# Reading a minibinder's interface with acyl carrier protein

The target is acyl carrier protein from Spiroplasma.

Target sequence: MDVLTEIRKVLKERGVSKQVDLNTEFKALGLDSLDLMDLVIEAEKKFGIKISDDKLMDIKTVADLVKIIEEVKK

Starting binder: SEVTDEEVKAYLKEYLGDRVERWFEALKVGVEAEEEEVEETEAARRGRVALKQFKKRYGDAYETVKAIILKLRAQQ

Backbone model:
Amino acid sequence: MDVLTEIRKVLKERGVSKQVDLNTEFKALGLDSLDLMDLVIEAEKKFGIKISDDKLMDIKTVADLVKIIEEVKK
Amino acid sequence: SEVTDEEVKAYLKEYLGDRVERWFEALKVGVEAEEEEVEETEAARRGRVALKQFKKRYGDAYETVKAIILKLRAQQ
Repeated sequence: MDVLTEIRKVLKERGVSKQVDLNTEFKALGLDSLDLMDLVIEAEKKFGIKISDDKLMDIKTVADLVKIIEEVKK
Repeated sequence: SEVTDEEVKAYLKEYLGDRVERWFEALKVGVEAEEEEVEETEAARRGRVALKQFKKRYGDAYETVKAIILKLRAQQ
């Protein structure tokens, strides 16, 4: 399962039409902290995982989220 | 005098602008979750994170917002 691909799908469903890469910052996509929390909740559902709130405070880029998801999935 | 949702939103709009509608609901839930020690639902978690983020960014306004939301809640 490709985590980046699934995150791109969630972002598209939320109205993000720009090309999204690993180094893309969520702020550059117009997403604030509340938007990021909603994105994380959707990702938790898609991957069947729980991400700690402390880790959420450190997320800035798409790569940050992908790394956390891959770590928790193990 | 009583506090209304619209008055709270008007206060918050100076900090949140167009984001006030989404943030108001999350902050309201977050304040309730702190006061009542409710179960961790998705909404409660979202509210607590929103409140924590608001406090971090707008600390001067945090105590006021918490107080007016608590007053709004007490009117029920």

Every structure and binding effect described here is computed, not measured.

## Tryptophan in place of Arg46

Binder Arg46 lies against target Leu34 and Met37 and forms a salt bridge with Asp38. What happens with a large aromatic ring here?

Prediction: The candidate ranks lower than the start, which remains the current lead. It has no reliable bound position, so excess bulk is only a possible cause.

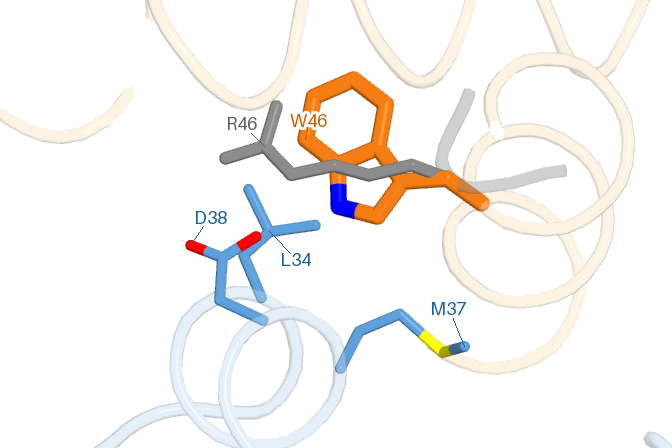
Tryptophan (orange) in place of Arg46 (gray), with target Leu34, Met37 and Asp38 (blue). Dashes in these pictures mark polar contacts in a single prediction; the description keeps to bonds found in a majority of the models.

## Glutamine in place of Glu42, alanine of Arg45, histidine of Val49

Binder Glu42 pairs with target Lys45, binder Arg45 with target Glu44 and Asp53, and binder Val49 touches target Met37 and Asp53. How does replacing all three fare?

Prediction: Binding is predicted to weaken greatly, and the arrangement becomes uncertain. Removing salt-bridge partners plausibly contributes.

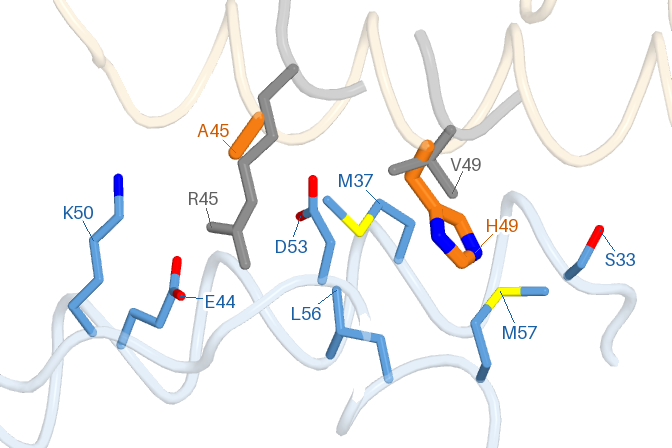
Binder Ala45 and His49 with target Met37, Glu44 and Asp53.

## Tyrosine in place of Ala50

Binder Ala50 only grazes target Leu34. What does a bigger side chain do?

Prediction: The candidate ranks worse and cannot be placed reliably. There may be too little room for a ring.

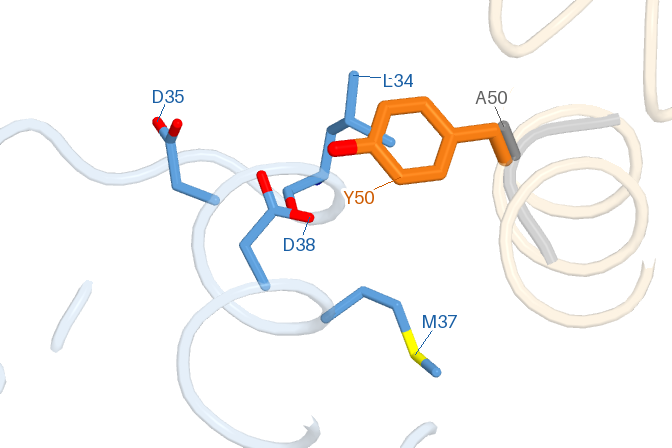
Binder Tyr50, overlaid on the earlier pose, with target Leu34 and Met37.

## Glutamate in place of Val49, arginine of Gln53, glutamate of Asp60

Binder Val49 meets target Met37 and Asp53, while binder Gln53 hydrogen-bonds to target Ser33 and touches Met57. Binder Asp60 has no lasting contact. How are the added charges received?

Prediction: The predicted effect is strongly negative. The geometry is unresolved, but binder Glu49 might repel target Asp53.

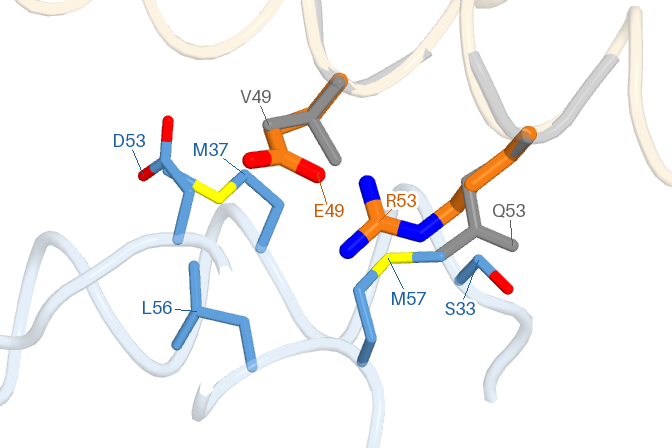
Binder Glu49 and Arg53, overlaid on the earlier pose, with target Ser33, Asp53 and Met57.

## Isoleucine in place of Arg46

Binder Arg46 touches target Leu34 and Met37 while pairing with Asp38. What if it becomes branched and nonpolar?

Prediction: The edit is predicted to strengthen binding, and this candidate becomes the current lead. Binder Ile46 rests against target Met37 and Ile41, suggesting that compact hydrophobic packing can compensate for the lost salt bridge.

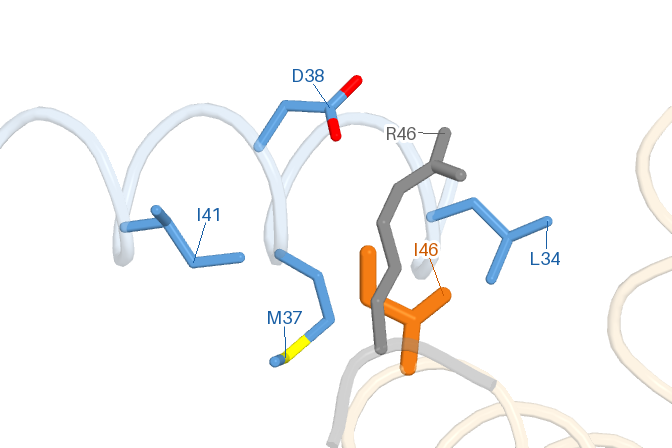
Binder Ile46 with target Met37, Asp38 and Ile41.

## Glutamine in place of Arg22, methionine of Ile46

Binder Arg22 touches target Leu34 and pairs with Asp35 and Asp38; binder Ile46 contacts target Met37 and Ile41. How do two flexible, neutral replacements compare?

Prediction: The candidate ranks far lower, without a dependable bound structure. Leaving the target aspartates unpartnered may be costly, though either edit could matter.

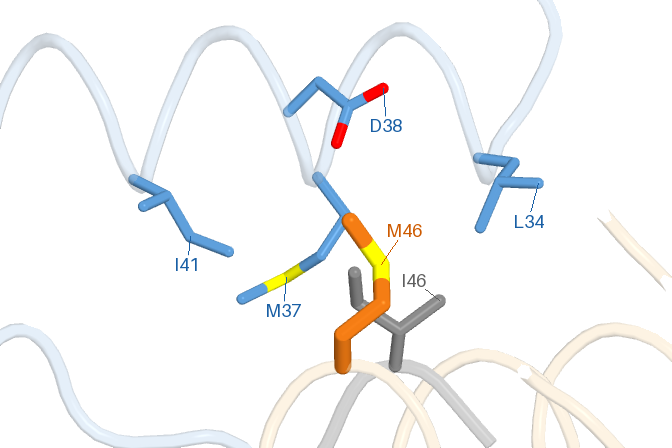
Binder Met46 with target Met37, Asp38 and Ile41.

## Phenylalanine in place of Gln53

In the current lead, binder Gln53 touches target Ser33 and Met57, hydrogen-bonding to the latter's backbone. What comes of trading its amide for a ring?

Prediction: The edit is predicted to stabilize the complex and is carried forward. Binder Phe53 keeps both neighbors without the hydrogen bond. Its flat, nonpolar face probably suits the methionine side chain.

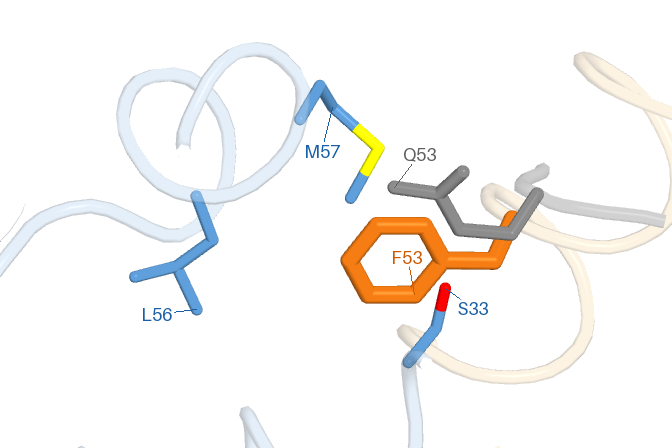
Binder Phe53 with target Ser33, Leu56 and Met57.

## Leucine in place of Arg22

Binder Arg22 lies on target Leu34 while pairing with Asp35 and Asp38. Does this spot prefer hydrocarbon or charge?

Prediction: Binding is predicted to weaken sharply, and no clear placement emerges. This single edit suggests that arginine's reach and positive charge matter beside these aspartates.

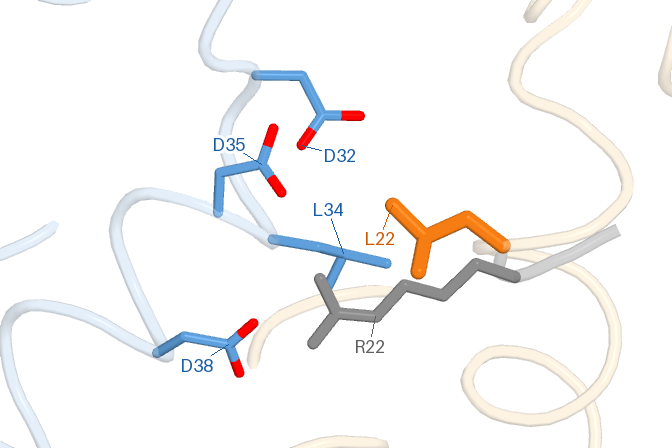
Binder Leu22, overlaid on the earlier pose, with target Leu34, Asp35 and Asp38.

## Leucine in place of Trp23, isoleucine of Arg45, phenylalanine of Ile46

Binder Trp23 hydrogen-bonds to target Asp32 and covers Ser33 and Leu34. Binder Arg45 pairs with target Glu44 and Asp53, and binder Ile46 touches target Ile41. How does a wholly nonpolar trio perform?

Prediction: It ranks far worse, with its contacts uncertain. Lost polar bonds may be responsible, since these side chains cannot donate hydrogen bonds.

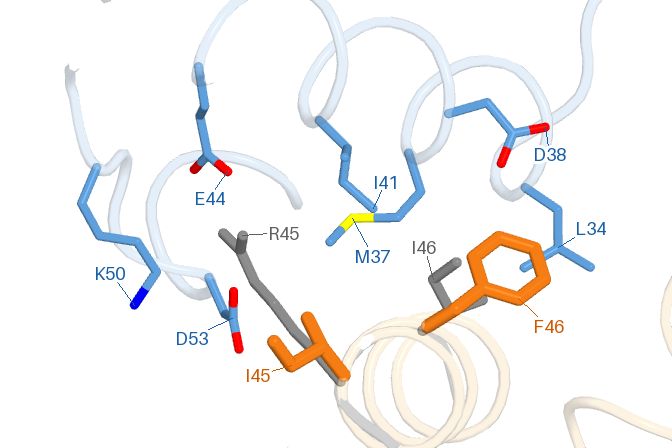
Binder Ile45 and Phe46, overlaid on the earlier pose, with target Ile41, Glu44 and Asp53.

## Arginine in place of Lys52, methionine of Phe53

Binder Lys52 pairs with target Asp54, binder Phe53 touches target Ser33, and both meet target Met57. What follows when each keeps its broad chemical class?

Prediction: The pair is predicted to destabilize the complex greatly. Binder Arg52 keeps the salt bridge but leaves target Met57, binder Met53 retains both neighbors, and binder Arg22 gains a hydrogen bond to target Leu34's backbone. Losing the ring may matter, but these contacts hardly explain so large a drop.

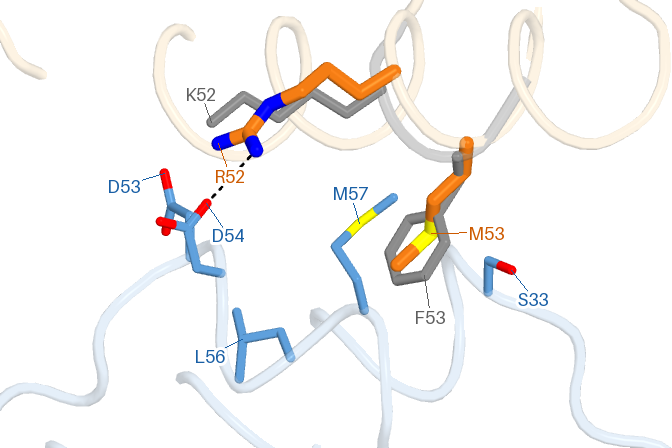
Binder Arg52 and Met53 with target Ser33, Asp54 and Met57.

## Arginine in place of Ile46

Binder Ile46 touches target Ile41. What does restoring arginine do now that the binder carries Phe53?

Prediction: The ranking is essentially unchanged, so the current lead keeps isoleucine. Binder Arg46 regains target Leu34 and the Asp38 salt bridge; binder Arg22 also pairs with target Asp32, and binder Val49 reaches target Leu56. Charge pairing and nonpolar packing seem comparably useful here.

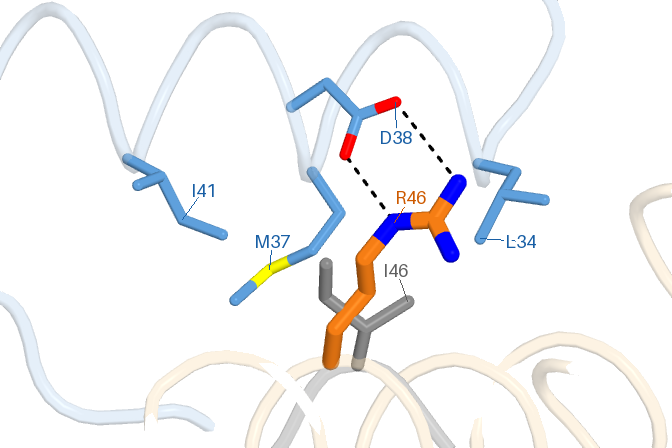
Binder Arg46 with target Leu34, Asp38 and Ile41.

## Tryptophan in place of Ala50 and Arg57, tyrosine of Phe53

Binder Ala50 brushes target Leu34, binder Phe53 meets target Ser33 and Met57, and binder Arg57 sits near the similarly charged target Lys27. What does more aromatic surface with less positive charge bring?

Prediction: The candidate ranks much lower and lacks a trustworthy pose. Crowding may outweigh any relief from repulsion.

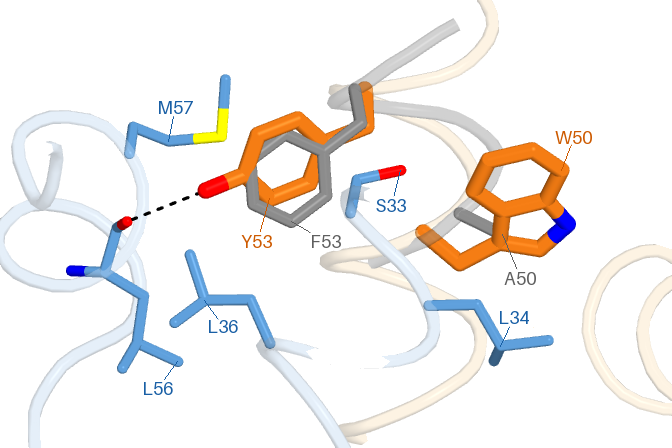
Binder Trp50 and Tyr53 with target Ser33, Leu34 and Met57.

## Arginine in place of Lys52, methionine of Ile68

Binder Lys52 pairs with target Asp54 and touches Met57, whereas binder Ile68 makes no consistent contact. Where does this combination land?

Prediction: It ranks higher and becomes the current lead. Binder Arg52 keeps both interactions, and binder Met68 gains none. The contacts do not explain the improvement, and neither edit can be credited alone.

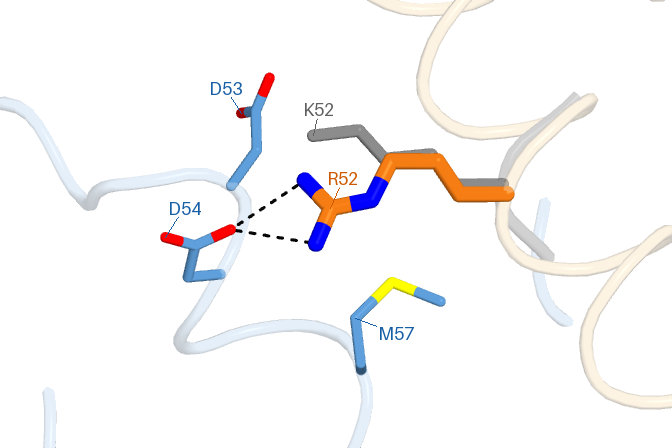
Binder Arg52 with target Asp53, Asp54 and Met57.

## Methionine in place of Arg22, histidine of Arg45, tyrosine of Phe53

Binder Arg22 pairs with target Asp35 and Asp38, and binder Arg45 with target Glu44 and Asp53. Binder Phe53 lies against target Ser33 and Met57. How does the interface respond?

Prediction: The predicted effect is heavily negative, leaving the binding geometry in doubt. Methionine and a mostly neutral histidine probably cannot replace the arginines' salt bridges.

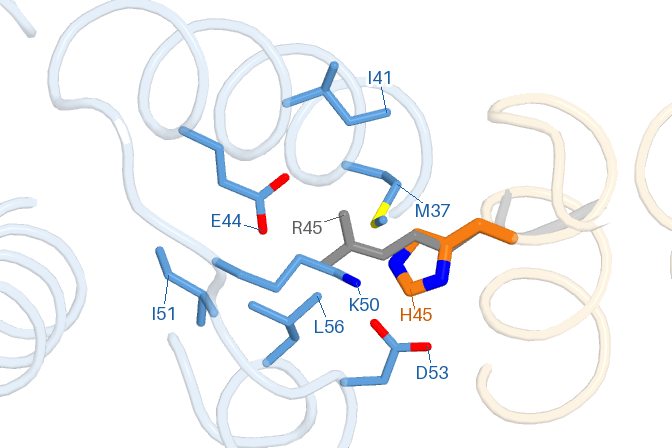
Binder His45, overlaid on the earlier pose, with target Glu44, Ile51 and Asp53.

## Leucine in place of Ile46 and Phe53

Binder Ile46 contacts target Ile41, and binder Phe53 contacts target Ser33 and Met57. What happens when both stay hydrophobic but change shape?

Prediction: Binding is predicted to weaken substantially, with no settled arrangement. Shape seems to matter at one or both positions.

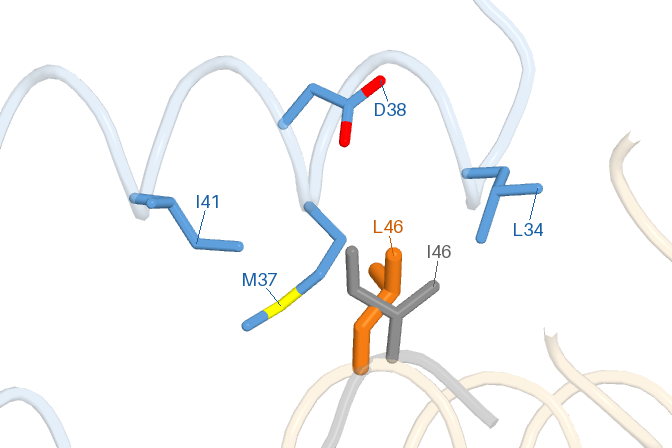
Binder Leu46 with target Met37, Asp38 and Ile41.

## Aspartate in place of Glu42, phenylalanine of Arg52

Binder Glu42 touches target Ile41 and pairs with Lys45; binder Arg52 touches target Met57 and pairs with Asp54. What do a shorter acid and a ring offer?

Prediction: The candidate ranks worse. Both replacements keep their packing but lose their salt bridges, a likely cause. Binder Ala26 and Val49 also lose contact with target Leu34 and Asp53, respectively, and binder Lys56 loses its hydrogen bond to target Met57's backbone.

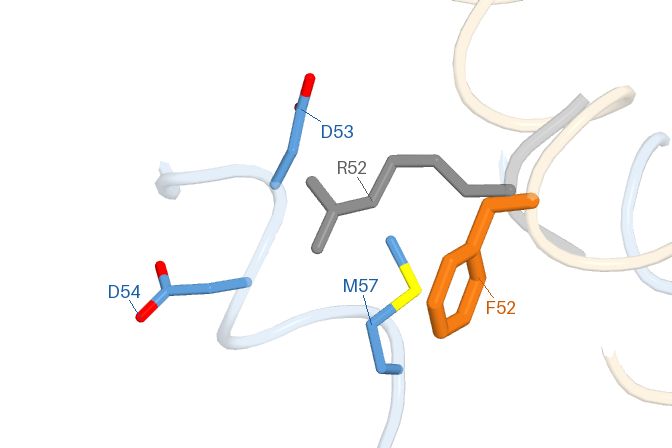
Binder Phe52 with target Asp53, Asp54 and Met57.

## Alanine in place of Val20, aspartate of Thr41, arginine of Ile46

Binder Val20, in the second helix, and Thr41, in a loop, have no persistent target contacts; binder Ile46 touches target Ile41. How does arginine fare in this company?

Prediction: The predicted effect is positive, and all three edits are kept. Binder Arg46 touches target Leu34 and Ile41 and pairs with Asp38, while binder Arg22 adds a salt bridge to target Asp32. These gains may outweigh binder Glu40 approaching the like-charged target Asp53. Binder Ala20 and Asp41 make no lasting contacts, but arginine alone is neutral in an earlier candidate, so they may help indirectly.

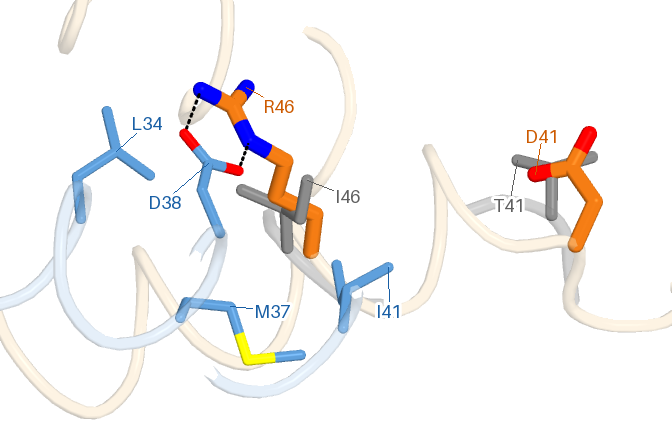
Binder Arg46 and Asp41 with target Leu34, Asp38 and Ile41.

## What this target wants from a binder

This last candidate is the best overall and ranks far higher than the start. It carries Ala20, Asp41, Arg52, Phe53 and Met68, with position 46 back to arginine.

Final binder: SEVTDEEVKAYLKEYLGDRAERWFEALKVGVEAEEEEVEEDEAARRGRVALRFFKKRYGDAYETVKAMILKLRAQQ

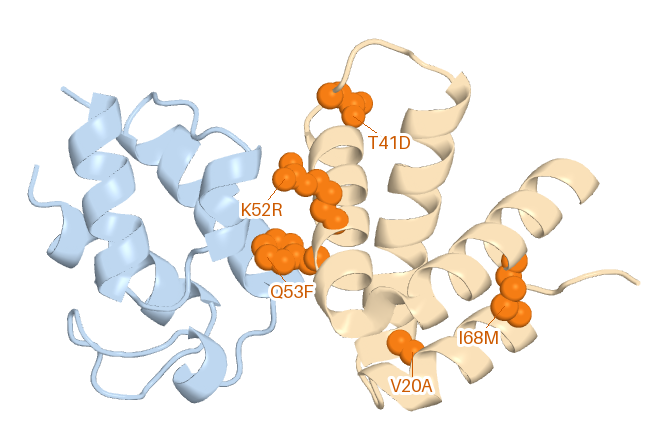
The final complex, with the target pale blue, the binder pale orange and side chains differing from the start as orange spheres.

The predictions favor positive charges around a closely fitted nonpolar patch. On the binder's second helix, Arg19 and Arg22 together engage target Asp32, Asp35 and Asp38, while binder Trp23 and Ala26 cover target Leu34. On its third helix, Arg45 pairs with target Glu44 and Asp53, and binder Arg52 and Lys56 with target Asp54 and Asp58, respectively. Binder Glu42 supplies an acid long enough to reach target Lys45.

For packing, the predictions favor binder Phe53 against target Met57 and retain binder Val49 against target Met37. Binder position 46 accepts arginine or isoleucine.

Single edits argue against leucine at binder position 22, tryptophan at 46 and tyrosine at 50. Combined edits caution, less specifically, against removing the binder's Arg45, adding charge at 49 or replacing Phe53.